Researcher: The target is a DUF2384 domain-containing protein from Novosphingobium, or possibly one domain of it: MEKPVVRSAWARRDNRFKIPPEAAKRQGLITRMALESFATKDEAIAYLNGECIALAGRPLDLATHSPKGLEQVVADLRNRS

The starting binder is a nanobody, numbered sequentially along its chain: QVQLVESGGGLVQAGGSLRLSCAASGLTVSNYDMGWFRQAPGKEREFVAAIASDGSTEYADSVKGRFTISRDNSKNTQYLQMNSLKPEDTAVYYCAAVDPDLLGYYDAGEYWGQGTQVTVSS

Computed backbone of the complex, before any changes:
């Protein structure tokens, strides 16, 4: 009867994040790159949210936090492919 | 790669009807929350209608009762039936898709068509 879809994912996306625009852009970019680098969506998501020893942190957090963090994650993805 | 291609736009008199189509490739429309947005000159893009993967629908208040969103999974296509058109409906209409699994990743799971012009004359 009641569905969580009273509002679509489109409506929910407008309320997803309140972060600076440049940080949001870096987050989107690294996520798209991970999706292209791994065979499956689940693997890409696991990489982004997992603690990476080589990066000393979560790839998603590093890329979101700074442009330098983004460069580090891009380099890590490049070395894995 | 994902591609969304709109068609069916054009010039129509007030009170008339148009049916927009959005053919998708690179994604399966039944797995995505599909939608229509529009943008008039000088205005921000605004939500028009959505059909979720489970088939449930949503409409902006300004179009309820006049517009109907639907999809045909066998053709991998969504549609927007627009009836009782008004000059205020004049805009570029965009087909859009979002992967609900990627909502936490900014715009990474969003895809947009090129837009189709709808012009409603008085």
């Amino acid at each position: 009867m009641e569905k969580p879809v009273v509002r679509s994912a489109w409506a929910r996306r407008d309320n997803r994040f309140k972060i600076p625009p440049e940080a949001a852009k870096r987050q989107g970019l690294i996520t798209r790159m991970a999706l292209e680098s791994f065979a499956t969506k689940d693997e890409a998501i696991a990489y982004l949210n997992g603690e990476c020893i080589a990066l000393a942190g979560r790839p998603l957090d590093l890329a979101t936090h700074s442009p330098k963090g983004l460069e580090q994650v891009v380099a890590d993805l490049r070395n894995r492919s | 790669q994902v591609q969304l291609v709109e068609s069916g736009g054009g010039l129509v008199q007030a009170g008339g009807s148009l049916r927009l189509s959005c053919a998708a490739s690179g994604l399966t429309v039944s797995n995505y929350d599909m939608g229509w947005f529009r943008q008039a000159p000088g205005k921000e893009r605004e939500f028009v209608a959505a059909i979720a993967s489970d088939g449930s629908t949503e409409y902006a208040d300004s179009v309820k009762g006049r517009f109907t969103i639907s999809r045909d999974n066998s053709k991998n296509t969504q549609y927007l039936q627009m009836n009782s058109l008004k000059p205020e409906d004049t805009a570029v209409y965009y087909c859009a898709a979002v992967d609900p699994d990627l909502l936490g990743y900014y715009d990474a799971g969003e895809y947009w068509g090129q837009g189709t012009q709808v012009t409603v004359s008085s």

Where do they meet?

Modeller: Structures and binding effects alike are computed, with a model rating each interface, so nothing here is measured. The binder's framework and CDR loops gather around a target loop bearing Ser8, Ala9 and Trp10. CDR3 also reaches across the target's helices, meeting Thr31, Ile45, Leu48 and Leu60 and the positively charged Arg13, Arg16, Arg32 and Lys41.

Researcher: What happens with E58Y/V98I/Y105G?

Modeller: It scores far below the start, with no reliable pose. The binder's Glu58 in CDR2 hydrogen-bonds to target Ser8, and Val98 in CDR3 rests against target Ala9 and Trp10. Nearby, binder Tyr105 covers target Thr31, Ile45, Leu48 and Leu60 and hydrogen-bonds to Asn49. Glycine would leave that largely hydrophobic patch bare, a plausible cause, though the other changes may contribute.

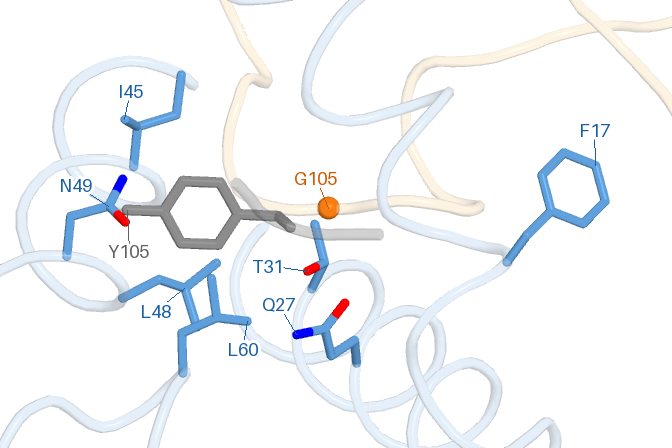
Y105G is shown with the old side chain in gray, the new residue in orange and target residues, including Thr31, Ile45 and Leu48, in blue. Throughout, dashed lines are the polar contacts of just the one model drawn; some don't hold up in repeat predictions, and the text doesn't count them.

Researcher: And S56M/G104P/A108L?

Modeller: Computed binding drops sharply, and the pose becomes uncertain. Binder Ser56 in CDR2 has no consistent contact, while in CDR3 Gly104 grazes target Gln27 and Ala108 sits against target Thr31. Proline may distort the loop, or leucine may need more room than alanine leaves.

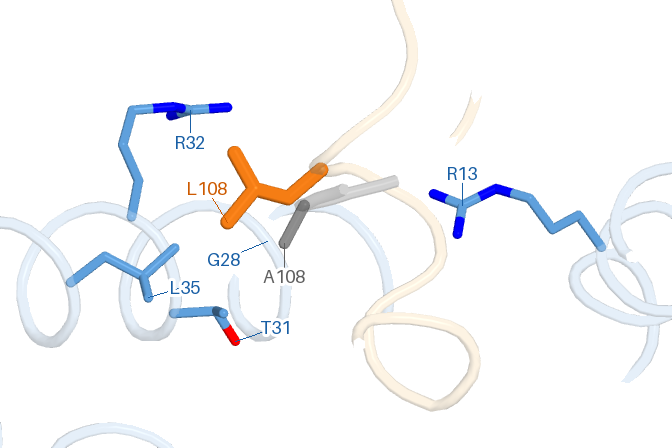
A108L is shown near target Gly28, Thr31 and Arg32.

Researcher: How does D33F/A97F/A108K fare?

Modeller: It brings a large predicted loss, without a dependable placement. Binder Asp33 in CDR1 hydrogen-bonds to the backbone of target Ala9, which a phenylalanine side chain cannot do. The other changes replace small alanines beside target Trp10 and Thr31, and the lysine adds positive charge near an arginine-rich surface.

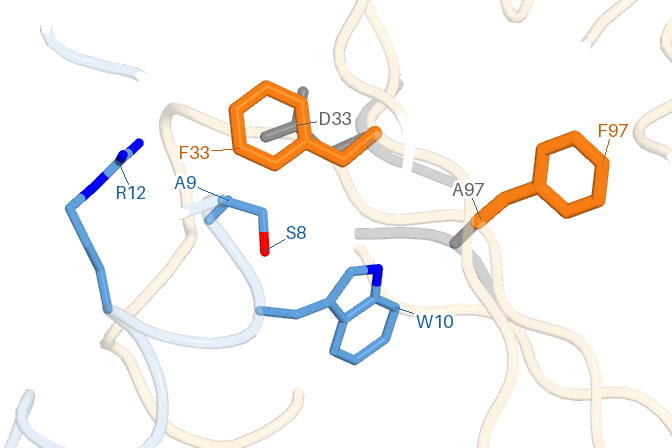
D33F and A97F are laid onto the earlier pose beside target Ser8, Ala9 and Trp10.

Researcher: What about D33Q/Y105T/Y106M?

Modeller: That scores far below the start, and no convincing pose emerges. Glutamine removes the charge at binder position 33, and threonine offers much less surface than Tyr105. Methionine replaces the CDR3 ring lying against target Ala24, Lys25 and Gly28. Their effects cannot be separated.

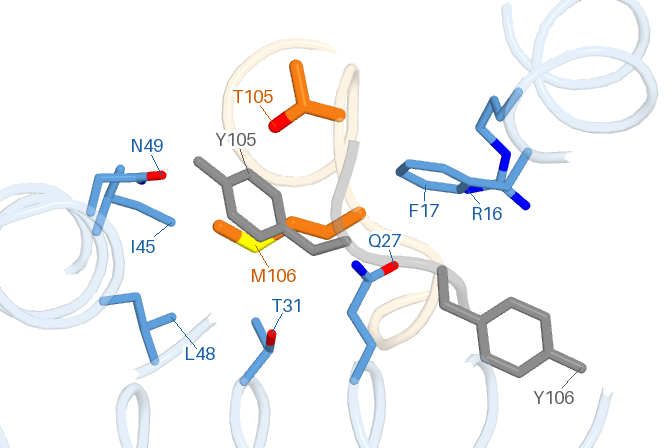
Y106M and Y105T are laid onto the earlier pose near target Gln27, Thr31 and Ile45.

Researcher: What does L103N/D107R do?

Modeller: Computed binding goes down steeply, leaving the placement unresolved. In CDR3, Leu103 nestles against target Ala9, Arg12 and Arg13, and Asp107 forms a salt bridge with target Arg32. Asparagine supplies less nonpolar surface, and arginine would turn that attraction into repulsion. The starting sequence remains the best design so far.

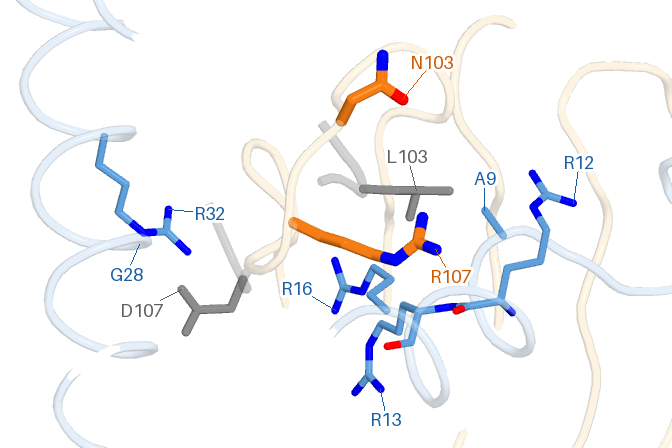
D107R and L103N are laid onto the earlier pose near target Arg12, Arg13 and Arg32.

Researcher: And D33E/A97H/Y106S?

Modeller: This scores above the start and becomes the best design so far. Binder Ser106 gives up tyrosine's contact with target Lys25 and Gly28 but adds hydrogen bonds to the Ala24 backbone, Gln27 and, through its own backbone, Arg16. A small hydroxyl side chain seems to suit this polar spot.

Binder Glu33 keeps the bond to the target's Ala9 backbone and reaches Ser8, though the backbone bond to Trp10 goes. His97, like alanine, only brushes target Trp10, and binder Val98 loses touch with Ala9. All three changes carry forward, with none individually credited.

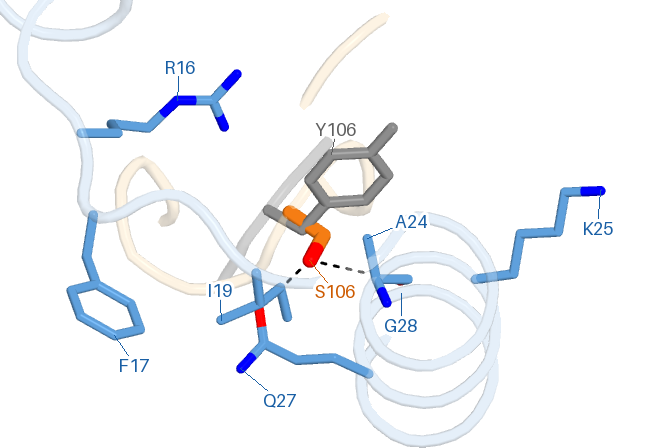
Y106S is shown near target Arg16, Ala24 and Gln27.

Researcher: From there, what about L102V/Y105I/E110P?

Modeller: The predicted loss is large, with no trustworthy pose. In CDR3, Leu102 leans on target Lys41 and Ile45, and Glu110 pairs with target Arg13 and Arg16. Valine shortens the reach, and proline removes the charge. Isoleucine keeps binder position 105 hydrophobic but lacks a broad, flat ring.

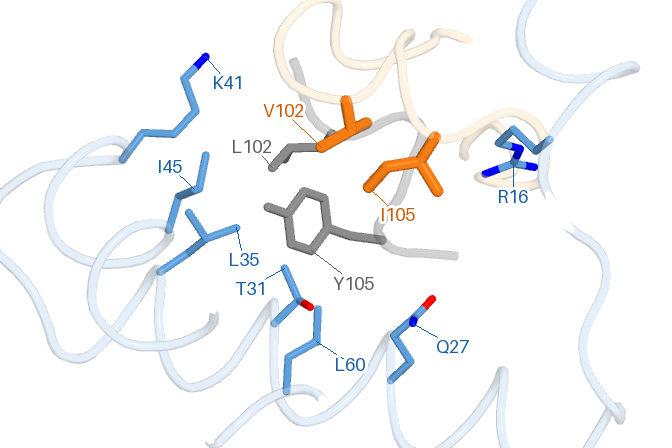
Y105I and L102V are laid onto the earlier pose near target Thr31, Lys41 and Ile45.

Researcher: How does E33M/H97M compare?

Modeller: It scores far below the best design so far, and its placement is unclear. Methionine cannot reproduce binder Glu33's hydrogen bond to the target's Ala9 backbone. Since His97 makes so little contact, I suspect position 33, though an effect of Met97 on loop shape remains possible.

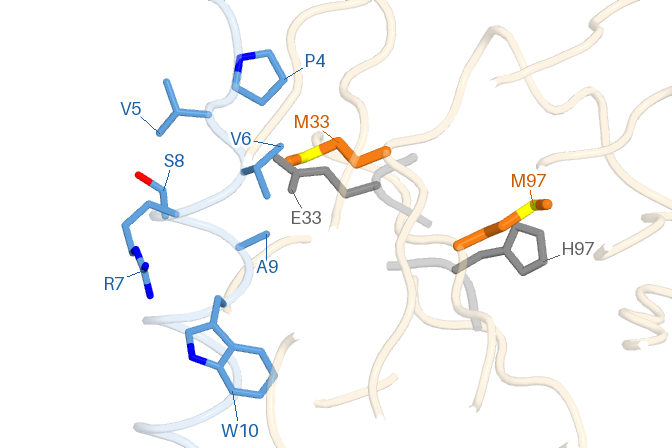
E33M and H97M are shown beside target Ser8, Ala9 and Trp10.

Researcher: And V98Q/L102P/L103W?

Modeller: Computed binding falls a long way, and no pose is well supported. Glutamine puts a polar group where binder Val98 meets target Trp10. Proline constrains CDR3 where Leu102 meets target Lys41 and Ile45, and tryptophan may crowd the space Leu103 fills beside target Ala9, Arg12 and Arg13.

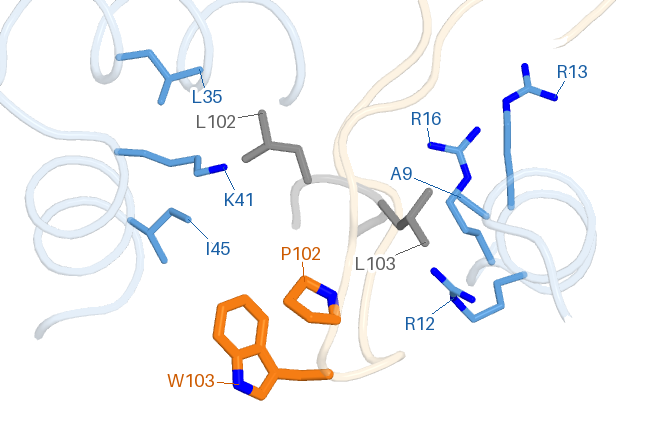
L103W and L102P are laid onto the earlier pose near target Arg13, Lys41 and Ile45.

Researcher: What comes of D101A/Y105R/D107E?

Modeller: A heavy predicted loss follows, with the pose in doubt. Alanine removes the salt bridge from Asp101 in CDR3 to target Lys41, and arginine brings charge onto the patch around target Ile45 and Leu48. Binder Glu107 could in principle still pair with target Arg32, so this round says little about it.

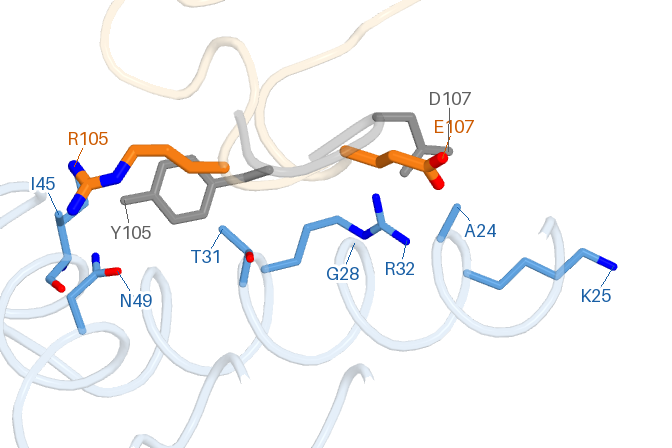
Y105R and D107E are laid onto the earlier pose near target Thr31, Arg32 and Ile45.

Researcher: What about E33N/V98E/L103A?

Modeller: It scores far lower and has no credible placement. Asparagine can hydrogen-bond but is shorter than binder Glu33 and uncharged. Glutamate puts a charge against target Trp10, while alanine removes most of binder Leu103's packing surface. Any of these could unsettle the hold on the target's loop.

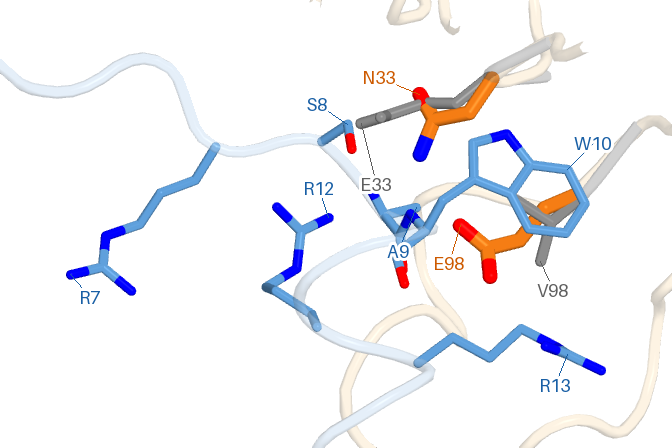
E33N and V98E are laid onto the earlier pose beside target Ser8, Ala9 and Trp10.

Researcher: And P100L/Y105F?

Modeller: Computed binding goes up, making this the best design so far. Binder Phe105 loses tyrosine's hydrogen bond to target Asn49 but still covers Thr31, Ile45, Leu48 and Leu60, so that bond appears dispensable. Leu100 in CDR3 only skims target Ala9, though replacing proline may let the loop relax.

Elsewhere, binder Glu33 gains hydrogen bonds with target Ser8 and Trp10, while binder Leu103 and Ala108 lose contact with target Arg12 and Gly28, respectively. The gain may partly reflect this resettling, and both changes are kept.

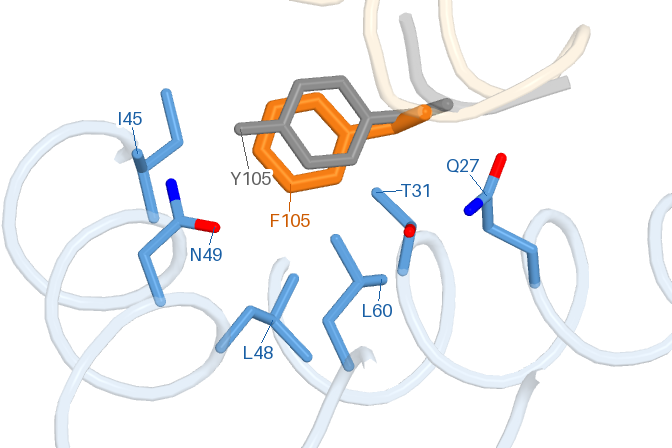
Y105F is shown among target Thr31, Ile45, Leu48, Asn49 and Leu60.

Researcher: Where does A96W/F105L land?

Modeller: It scores far below the best design so far, without a reliable pose. Binder Ala96, at the base of CDR3, lies against target Trp10, where another tryptophan could clash. Leucine may also cover the target's hydrophobic patch less fully than Phe105.

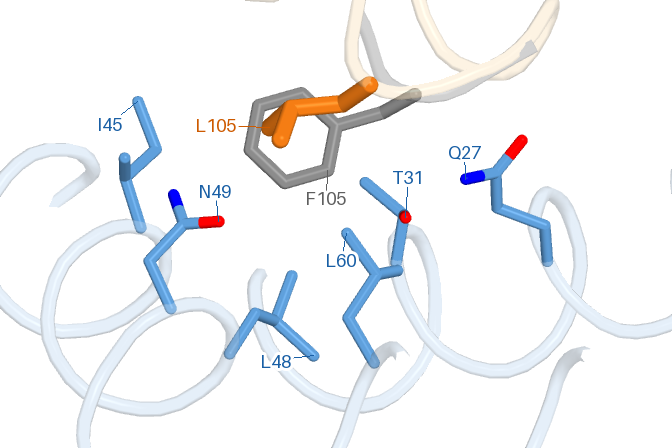
F105L is shown near target Thr31, Ile45, Leu48 and Leu60.

Researcher: How about E58Q/F105S?

Modeller: Computed binding goes down sharply, and the pose is again uncertain. By now binder Glu58 simply rests against target Ser8, and glutamine is similar in size. The likelier cause is serine, which is too small and polar to replace the ring over target Ile45, Leu48 and Leu60.

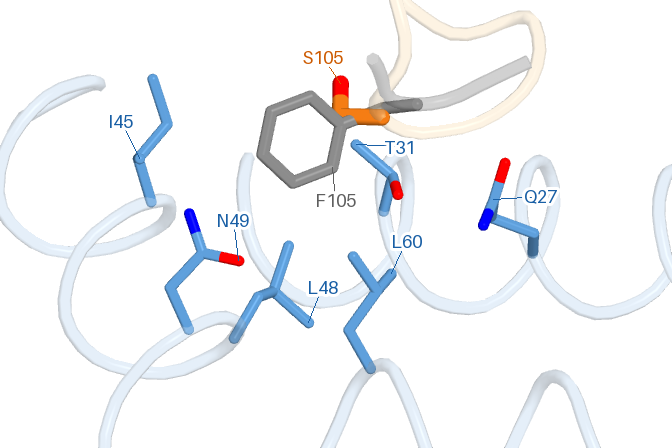
F105S is laid onto the earlier pose near target Ile45, Leu48 and Leu60.

Researcher: What does H97A/F105Y/E110D give?

Modeller: It gives a predicted loss, though a pose is retained. Binder Tyr105 recovers the bond to target Asn49 but loses contact with Ile45. The shorter Asp110 keeps the salt bridge to target Arg13, while losing the one to Arg16 and the packing against Trp10 and Arg13. Ala97 remains peripheral, and binder Glu33 loses its bonds with target Ser8 and Trp10. Glutamate's reach at 110 probably helps, but this round does not isolate it.

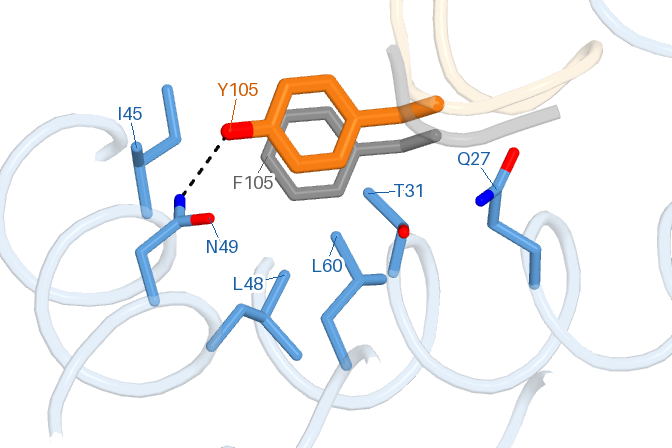
F105Y is shown near target Ile45, Leu48, Asn49 and Leu60.

Researcher: And G35A/D101T?

Modeller: That scores far lower, with no dependable placement. Threonine cannot keep binder Asp101's salt bridge to target Lys41. Gly35 in CDR1 lies at the edge of target Trp10, where even an added methyl group might crowd the ring.

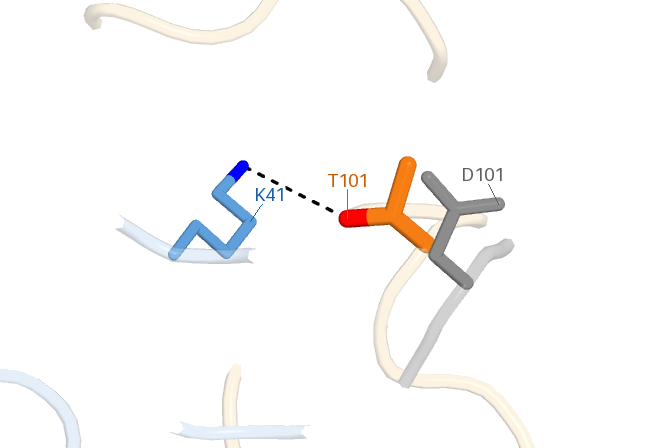
D101T is shown beside target Lys41.

Researcher: What about L103Q/F105L/S106F?

Modeller: The predicted loss is large, and the pose is unresolved. Glutamine makes binder Leu103's contact with target Ala9 and Arg16 more polar, and leucine removes the ring at 105. Phenylalanine cannot make Ser106's side-chain hydrogen bonds to target Ala24 and Gln27. Bulk alone is a weak explanation there, since tyrosine fits in the starting design.

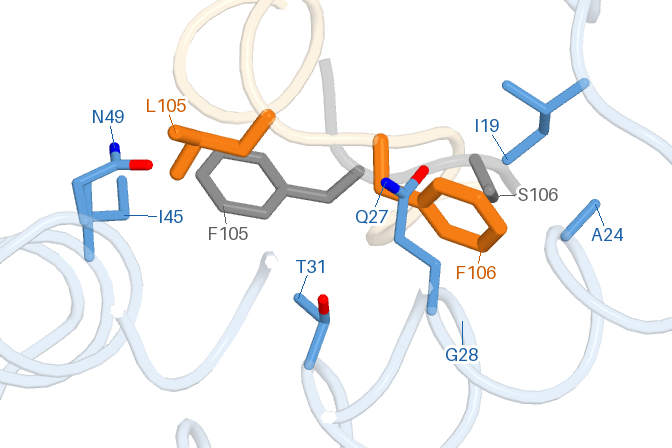
S106F and F105L are laid onto the earlier pose near target Ala24, Gln27 and Ile45.

Researcher: Which design is best overall?

Modeller: The one carrying D33E/A97H/P100L/Y105F/Y106S scores far above the start, with moderate confidence in its predicted interface: QVQLVESGGGLVQAGGSLRLSCAASGLTVSNYEMGWFRQAPGKEREFVAAIASDGSTEYADSVKGRFTISRDNSKNTQYLQMNSLKPEDTAVYYCAHVDLDLLGFSDAGEYWGQGTQVTVSS

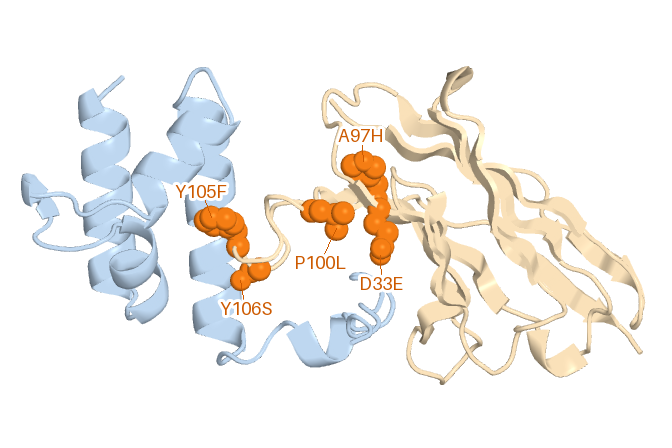
The final complex shows the target in pale blue, the binder in pale orange and the changed side chains as orange spheres.

Researcher: What does this target want from a binder?

Modeller: The predictions favor a snug, mostly nonpolar seat for target Trp10, formed by binder Phe37, Phe47, Ala50, Ala96, Val98 and Trp112, with Glu33 hydrogen-bonding along the target's loop. They favor an aromatic ring at binder position 105, phenylalanine in the best design, flanked by leucines at 102 and 103, with a small hydrogen-bonding serine at 106.

The target's positive charges call for acidic partners: binder Asp99 and Asp101 for Lys41, Asp107 for Arg32, and Glu110 for Arg13 and Arg16. Binder Arg45 remains near target Arg13, a possible repulsion that no round tests.

The predictions argue against losing the ring at 105, removing those acids, crowding binder positions 35, 96 and 108, or adding prolines to CDR3. Every round combines changes, so these preferences are inferences, and real binding remains unknown.